The target is an ester cyclase from Flavobacteriaceae.

Target sequence: MKQLQNKEIIKEMYDVILNRKEKDKANKYIDNEYLPKFNDVNKTLFESFPDILFEIEKIYSDNDNIVTFYNWAGTHTSDYRNIAATGKNIKVKGVSVYVLEDGKVINSKAMPDKLMFFQQLGLIPEDLLEKMMKSQ

Starting minibinder: SEEEVEKDRKYFIKVIVDIMSPFASDVIKDPKDVKKFREKNTKELKKLSKQELISILQELLIKLLQ

Predicted complex (target, then binder):
């Protein structure tokens, strides 16, 4: 029962906060003391991919912990950590863990597939690792 | 083959310089100086063996993906 409620809270947070970017509603889903860190983690991504949309592929709960397997898609239209905007459409998979207390996120950890991300931006060629391994 | 080794060396050199360029852009703001940085490093990397280039790539990838 608590697990089911927490799953719905995270699904709604993805929709309202991450996808629709209704920042004024963030306090409904995210604890006030944690909110600045939550925003800081996502700031660069939202600036570089302003059209970003997240999709939850699978969601799991264990008491107060929620795990999402997600993807996000977006267009690289602004510089990302000095990587000039490439104009590329990308789709990246990831896993996030959320800890909830009294129906609000008090901590989280995002684990995006960084290799996939940089490969789709064109910084890391898709065959690089294979060529490195075969050359040894 | 020697031809395959040289193709691999050229490929690895280009990738190394491409990965390094965003880091250089944090320090080097003038686009002309970034171009000189790329050219200088390409010239230096051409002196290295394929295995040495792979070692550099391993270190760069660890830094990029951590």
């Amino acid at each position: 029962m608590k697990q089911l409620q927490n799953k719905e809270i995270i699904k709604e947070m993805y929709d309202v906060i991450l996808n629709r970017k209704e920042k004024d509603k963030a306090n409904k889903y995210i604890d006030n003391e944690y909110l600045p860190k939550f925003n800081d983690v996502n700031k660069t991504l939202f600036e570089s991919f302003p059209d970003i949309l997240f999709e939850i592929e699978k969601i799991y709960s264990d008491n107060d912990n929620i795990v999402t397997f997600y993807n996000w898609a977006g267009t690289h239209t602004s510089d990302y950590r000095n990587i000039a905007a490439t104009g590329k459409n990308i789709k990246v998979k990831g896993v996030s863990v959320y800890v909830l207390e009294d129906g609000k996120v008090i901590n989280s950890k995002a684990m995006p597939d960084k290799l996939m991300f940089f490969q789709q931006l064109g910084l890391i060629p898709e065959d690089l690792l294979e060529k490195m391994m075969k050359s040894q | 083959s020697e031809e395959e080794v040289e193709k691999d060396r050229k490929y690895f050199i280009k990738v190394i310089v491409d990965i390094m360029s965003p880091f250089a852009s944090d320090v080097i703001k003038d686009p002309k100086d970034v171009k000189k940085f790329r050219e200088k490093n390409t010239k230096e990397l051409k002196k290295l063996s394929k295995q040495e280039l792979i070692s550099i790539l391993q270190e760069l990838l660890i830094k990029l993906l951590q």

Nothing here has been measured: every structure and every effect on binding is a model's prediction.

## Step 1: Ser21 and Ile28

With serine 21 changed to alanine and isoleucine 28 to valine in the binder, predicted binding is enhanced. Neither position, in helix 1 and the following loop, touches the target steadily before or after, and a few contacts elsewhere are lost, so the interface does not explain the gain. Alanine favors helices more than serine does and may steady helix 1, but either change could be responsible. This variant becomes the current lead.

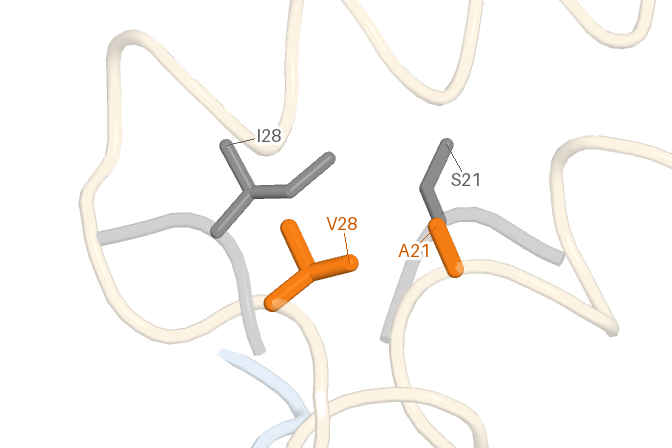
Serine 21 to alanine and isoleucine 28 to valine, with old side chains gray and new ones orange; target residues, blue in close-ups, are too distant to appear here. These views use one predicted model apiece and draw its polar contacts as dashes; only those that persist from model to model count as bonds in the text.

## Step 2: Val5 and Leu48

Changing valine 5 to threonine and leucine 48 to tyrosine leaves predicted affinity about as it is. Position 5 lies in helix 1 and position 48 in the loop before helix 3. Neither engages the target with its old or new side chain, which may be why added polarity and bulk are tolerated. The current lead is kept.

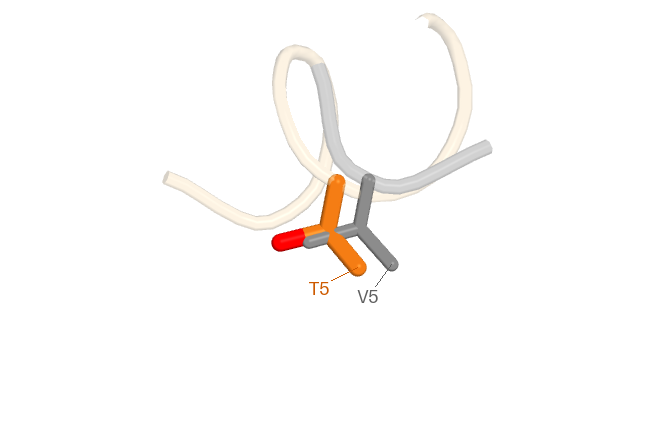
Valine 5 to threonine, with no target residue near enough to draw.

## Step 3: Leu57 and Leu65

Leucine 57 to tyrosine with leucine 65 to isoleucine is predicted to give a worse binder. In helix 3, Leu57 rests against the target's Leu128 and Met132. Tyrosine keeps Leu128 but exchanges Met132 for a hydrogen bond to the backbone of target Leu123. Position 65 retains its partners, while the binder's Val15 and Leu61 both lose target Leu128. The new hydrogen bond may not repay the disturbed hydrophobic packing. Neither change is adopted.

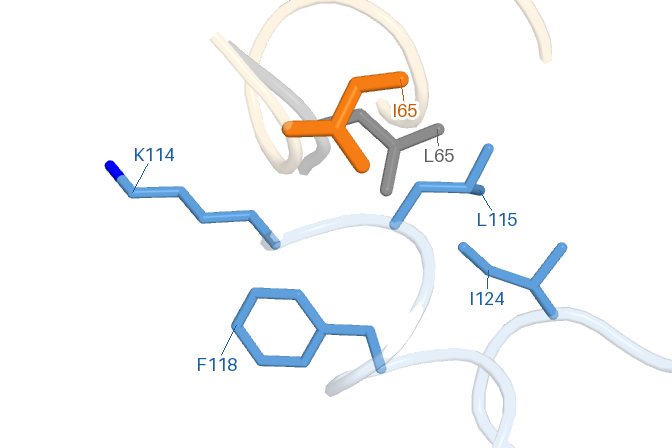
Leucine 65 to isoleucine beside target Lys114, Leu115, Phe118 and Ile124.

## Step 4: Pro22, Ile54 and Leu57

Changing proline 22 to valine, isoleucine 54 to valine and leucine 57 to methionine makes the modelled binding far stronger. In helix 1, Pro22 meets only the target's Ile83, whereas valine also reaches Arg81 and Leu123. Its neighbors join in: Ile19 contacts target Leu123, Ser25 contacts target Arg81, and the Ala21 backbone hydrogen-bonds to target Asn82. In helix 3, Val54 keeps target Met132 but gives up Ser135 and Gln136, and Met57 preserves leucine's partners.

Proline lacks the amide hydrogen that a regular helix uses, so replacing it plausibly lets this stretch settle against the target, though no change is tested alone. All three enter the current lead.

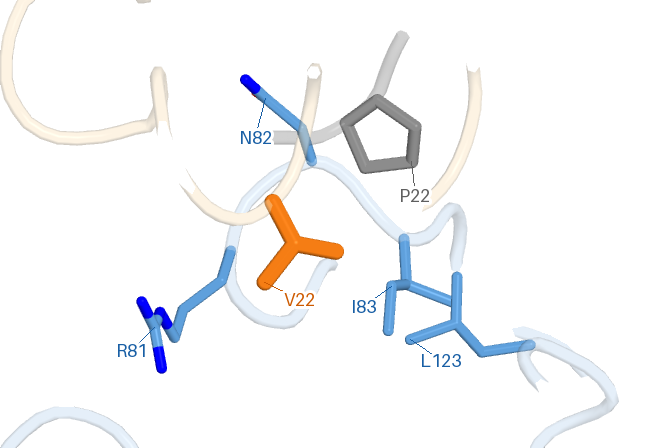
Proline 22 to valine among target Arg81, Asn82, Ile83 and Leu123.

## Step 5: Glu4, Gln58 and Gln66

The variant with glutamate 4 to glutamine, glutamine 58 to alanine and glutamine 66 to asparagine is expected to bind on par with the current lead. Position 4 stays clear of the target. Ala58 only grazes target Met132, which glutamine leans on, suggesting that this contact is dispensable. Residue 66 bonds to target Lys114 through its own backbone, which asparagine does too. The changes are not carried forward.

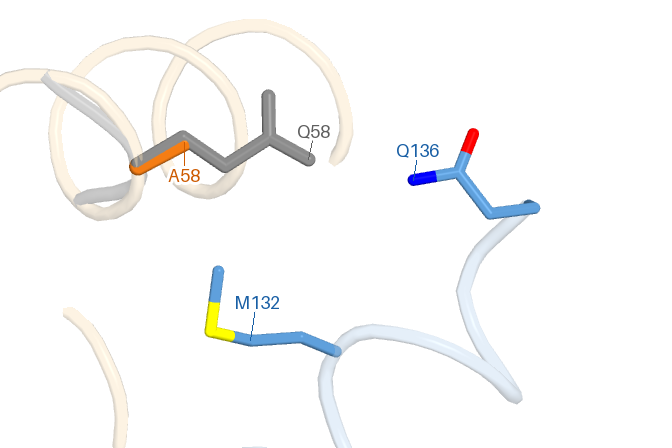
Glutamine 58 to alanine near target Met132 and Gln136.

## Step 6: Ile19, Met57 and Leu64

With isoleucine 19 changed to leucine, methionine 57 to valine and leucine 64 to tryptophan, predicted binding is greatly diminished. Near the end of helix 3, Leu64 lies against the target's Phe118 and Ile124; tryptophan keeps Phe118 but trades Ile124 for Lys114. Residue 19 shifts from target Leu123 to Phe118, and binder Val22 also loses Leu123, while Val57 retains methionine's partners. The large indole may fit this patch poorly, although the other changes could contribute. The current lead stands.

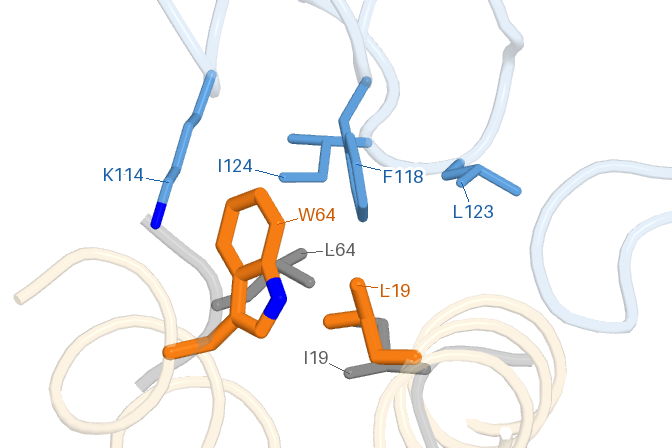
Leucine 64 to tryptophan and isoleucine 19 to leucine, with target Lys114, Phe118, Leu123 and Ile124.

## Step 7: Asp8, Ala24 and Leu64

Changing aspartate 8 to glutamate, alanine 24 to histidine and leucine 64 to methionine sharply weakens predicted affinity. Position 8 remains at the fringe of the interface, position 24 loses a faint touch on target Asn82, and Met64 still meets target Phe118 and Ile124. These contacts do not account for so large a drop. Methionine's flexibility and histidine's lower helix preference are both possible costs. The variant is set aside.

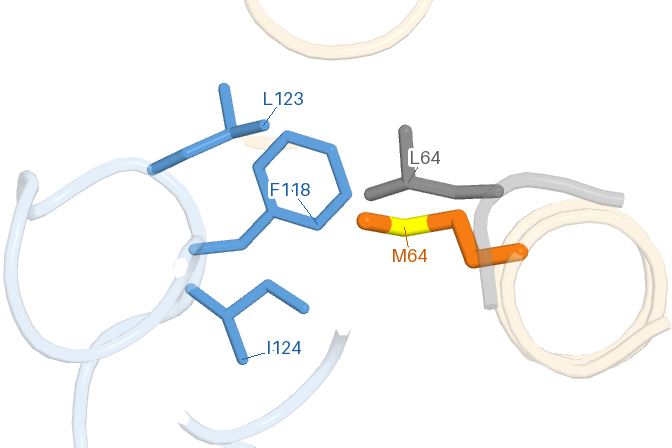
Leucine 64 to methionine beside target Phe118, Leu123 and Ile124.

## Step 8: Val34, Leu64 and Leu65

Valine 34 to isoleucine, leucine 64 to valine and leucine 65 to methionine together give what is computed to be a far worse binder. The shorter Val64 loses target Ile124 and touches Lys114 and Phe118. Met65 has no stable contact, where leucine covers target Lys114 and Leu115. In helix 2, residue 34 loosens its contact with target Asn82. A reasonable inference is that the end of helix 3 is less well anchored. None of the changes is kept.

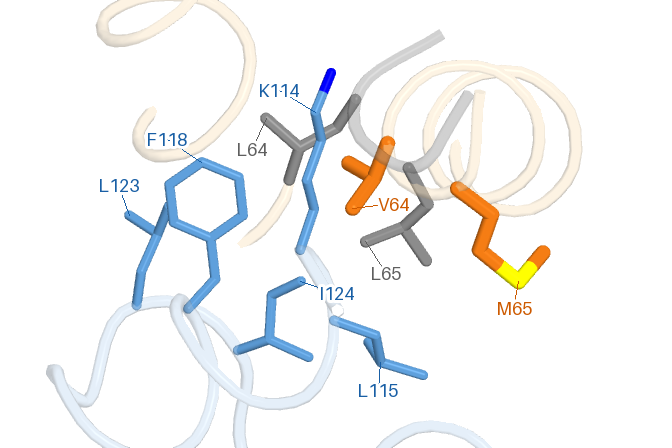
Leucine 64 to valine and leucine 65 to methionine, with target Lys114, Leu115, Phe118 and Ile124.

## Step 9: Asp18, Val22 and Leu64

Changing aspartate 18 to isoleucine, valine 22 to alanine and leucine 64 to tyrosine renders predicted binding far weaker. The model cannot place this variant reliably on the target, so its contacts are unknown. In the current lead, Asp18 only brushes target Leu123, but Val22 and Leu64 both sit against hydrophobic target residues. Shrinking one while enlarging the other may undermine both patches. The current lead is unchanged.

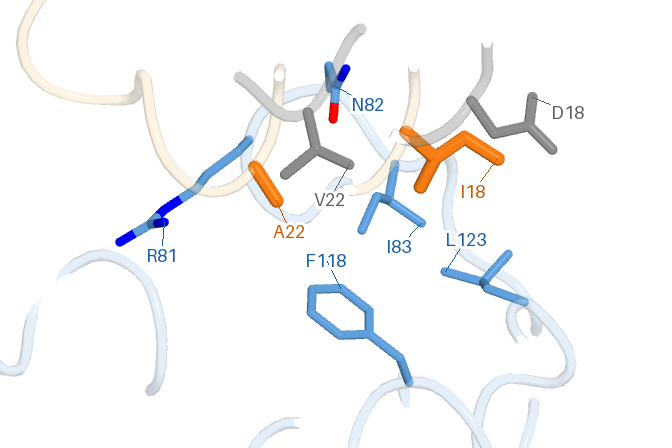
Valine 22 to alanine and aspartate 18 to isoleucine, with target Arg81, Asn82, Ile83, Phe118 and Leu123.

## Step 10: Phe37 and Glu59

The variant with phenylalanine 37 to leucine and glutamate 59 to alanine is predicted to bind about as well as the current lead. These positions, in helices 2 and 3, make no lasting target contact in either form, which fits the neutral result. The current lead keeps its original residues.

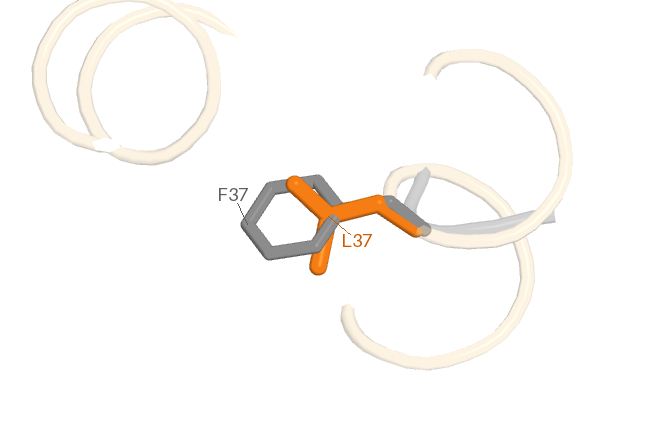
Phenylalanine 37 to leucine, with no target residue close enough to show.

## Step 11: Phe12, Ser25 and Gln66

With phenylalanine 12 changed to tryptophan, serine 25 to isoleucine and glutamine 66 to glutamate, computed binding falls steeply. In helix 1, Trp12 keeps the target's Leu128, Lys131 and Met132, but in helix 3, Val54 loses Met132 and Lys50 loses target Ser135. Perhaps the larger ring crowds the surface these helices share. Ile25 also loses target Asn82, another possible cause, while the backbone hydrogen bond of residue 66 survives. The changes are dropped.

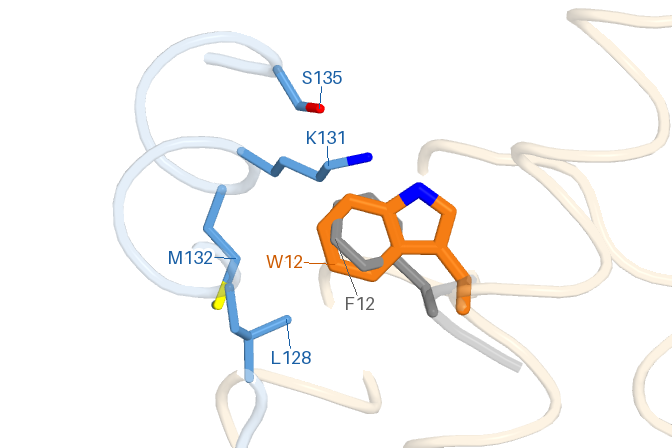
Phenylalanine 12 to tryptophan beside target Leu128, Lys131, Met132 and Ser135.

## Step 12: Lys29, Leu61 and Leu65

Changing lysine 29 to arginine, leucine 61 to isoleucine and leucine 65 to serine lowers predicted affinity. Leu61, in helix 3, nestles among the target's Ile124, Leu128 and Met132, whereas isoleucine, branched nearer the backbone, only skims the surface. The small, polar Ser65 keeps target Leu115 but loses Lys114. Loop residue 29 grazes target Asn82 either way. Looser packing along helix 3 is the likely cost, and the current lead stays.

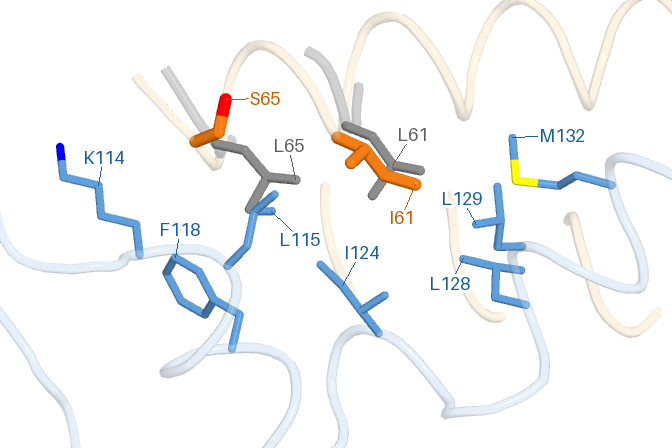
Leucine 61 to isoleucine and leucine 65 to serine, with target Lys114, Leu115, Ile124, Leu128 and Met132.

## Step 13: Tyr11 and Leu61

Tyrosine 11 to lysine with leucine 61 to tryptophan is expected to make a far worse binder. Tyr11, in helix 1, lies across the target's Pro125, Leu128 and Lys131, and hydrogen-bonds to Asp127 and the Leu128 backbone. Lysine retains only the packing against Leu128. Trp61 leaves target Leu128 and Met132 for Pro125 and Leu129, and bonds to the backbone of target Leu123. Both changes disrupt central contacts, so either could explain the loss, and neither is kept.

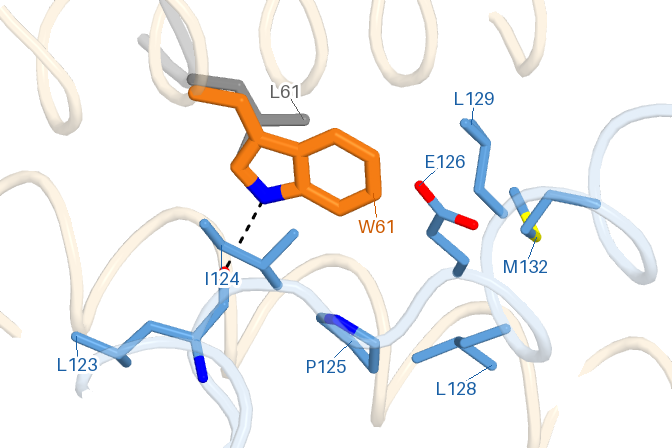
Leucine 61 to tryptophan among target Leu123, Ile124, Pro125, Leu128, Leu129 and Met132.

## Step 14: Phe12 and Leu64

Changing phenylalanine 12 to valine and leucine 64 to methionine makes the modelled binding much weaker. Valine no longer reaches target Leu128, and binder Tyr11 stops resting on it too. The binder's Gln58 and Leu61 both lose target Met132. Met64 adds target Leu123 to leucine's partners. Removing the ring probably leaves a gap, but Met64 also appears in the poorly ranked step 7 and may share the blame. The current lead is retained.

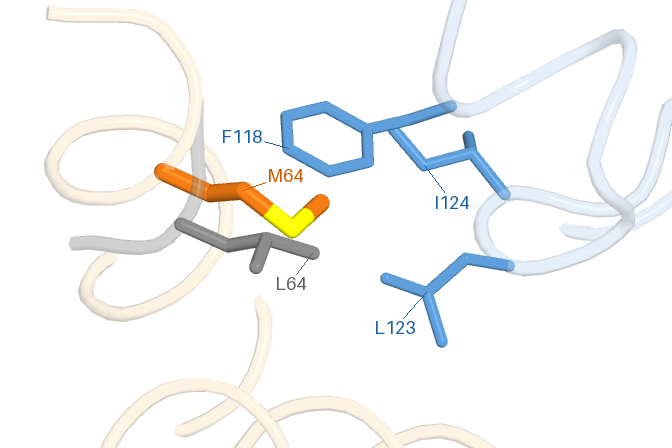
Leucine 64 to methionine, shown with target Phe118, Leu123 and Ile124.

## Step 15: Tyr11, Val28 and Gln58

The variant with tyrosine 11 to histidine, valine 28 to leucine and glutamine 58 to aspartate is predicted to bind far more weakly than the current lead. Histidine touches only target Pro125 and makes none of tyrosine's hydrogen bonds to the target. Residue 28 loses its backbone bond to target Asn82, and Asp58 scarcely reaches target Met132. As in step 13, the result suggests that Tyr11 matters, without isolating it. The changes are discarded.

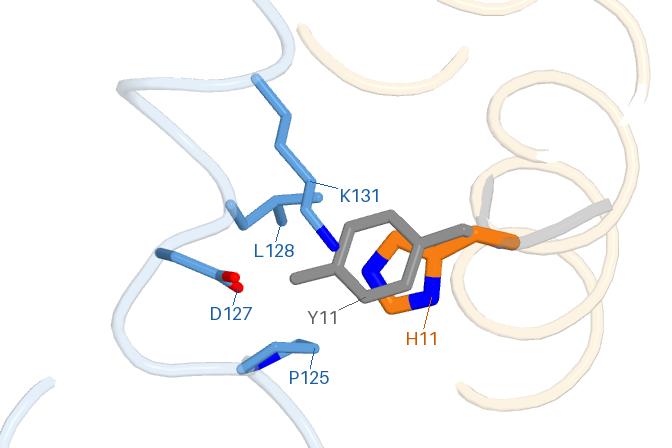
Tyrosine 11 to histidine beside target Pro125, Asp127, Leu128 and Lys131.

## Step 16: Ile19 and Leu65

With isoleucine 19 changed to phenylalanine and leucine 65 to phenylalanine, predicted binding is diminished. Both rings keep the old partners and add target Ile124, and Phe65 also reaches target Phe118. However, binder Gln66 loses its backbone hydrogen bond to target Lys114. The added bulk may displace the binder's C-terminus, so wider contact need not mean a better fit. Neither change is adopted.

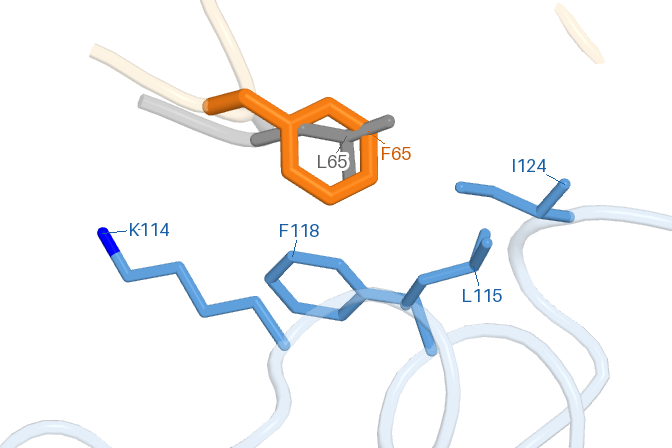
Leucine 65 to phenylalanine beside target Lys114, Leu115, Phe118 and Ile124.

## What this target wants

The best design is the one from step 4, predicted to bind far better than the start. It carries serine 21 to alanine, proline 22 to valine, isoleucine 28 to valine, isoleucine 54 to valine and leucine 57 to methionine.

Final sequence: SEEEVEKDRKYFIKVIVDIMAVFASDVVKDPKDVKKFREKNTKELKKLSKQELVSIMQELLIKLLQ

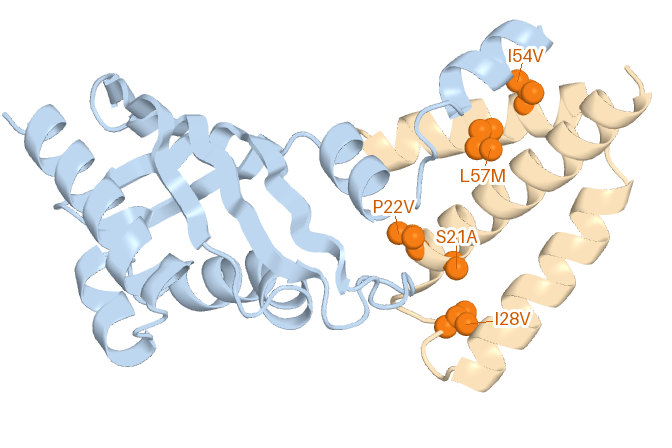
The final complex, with the target pale blue, the binder pale orange and side chains that differ from the start as orange spheres.

The predictions favor closely fitted hydrophobic side chains over the target's Phe118, Leu123, Ile124, Leu128 and Met132. Because changes always come in groups, preferences at single positions are inferred. On binder helix 1, they point to tyrosine at 11 for packing and hydrogen bonding, phenylalanine at 12 and isoleucine at 19. On helix 3, they point to leucines at 61, 64 and 65, supported by Val54 and Met57.

Opposite the target loop from Arg81 to Ile83, the predictions favor compact binder residues: Ala21, valine rather than proline at 22, Ser25 and Val28, with the backbones of 21 and 28 bonding to target Asn82. Binder positions 4, 5, 37, 48 and 59 appear tolerant. The predictions argue against giving up the rings of Tyr11 and Phe12, putting large aromatics at 57, 61, 64 or 65, and replacing Leu64 even with another aliphatic residue.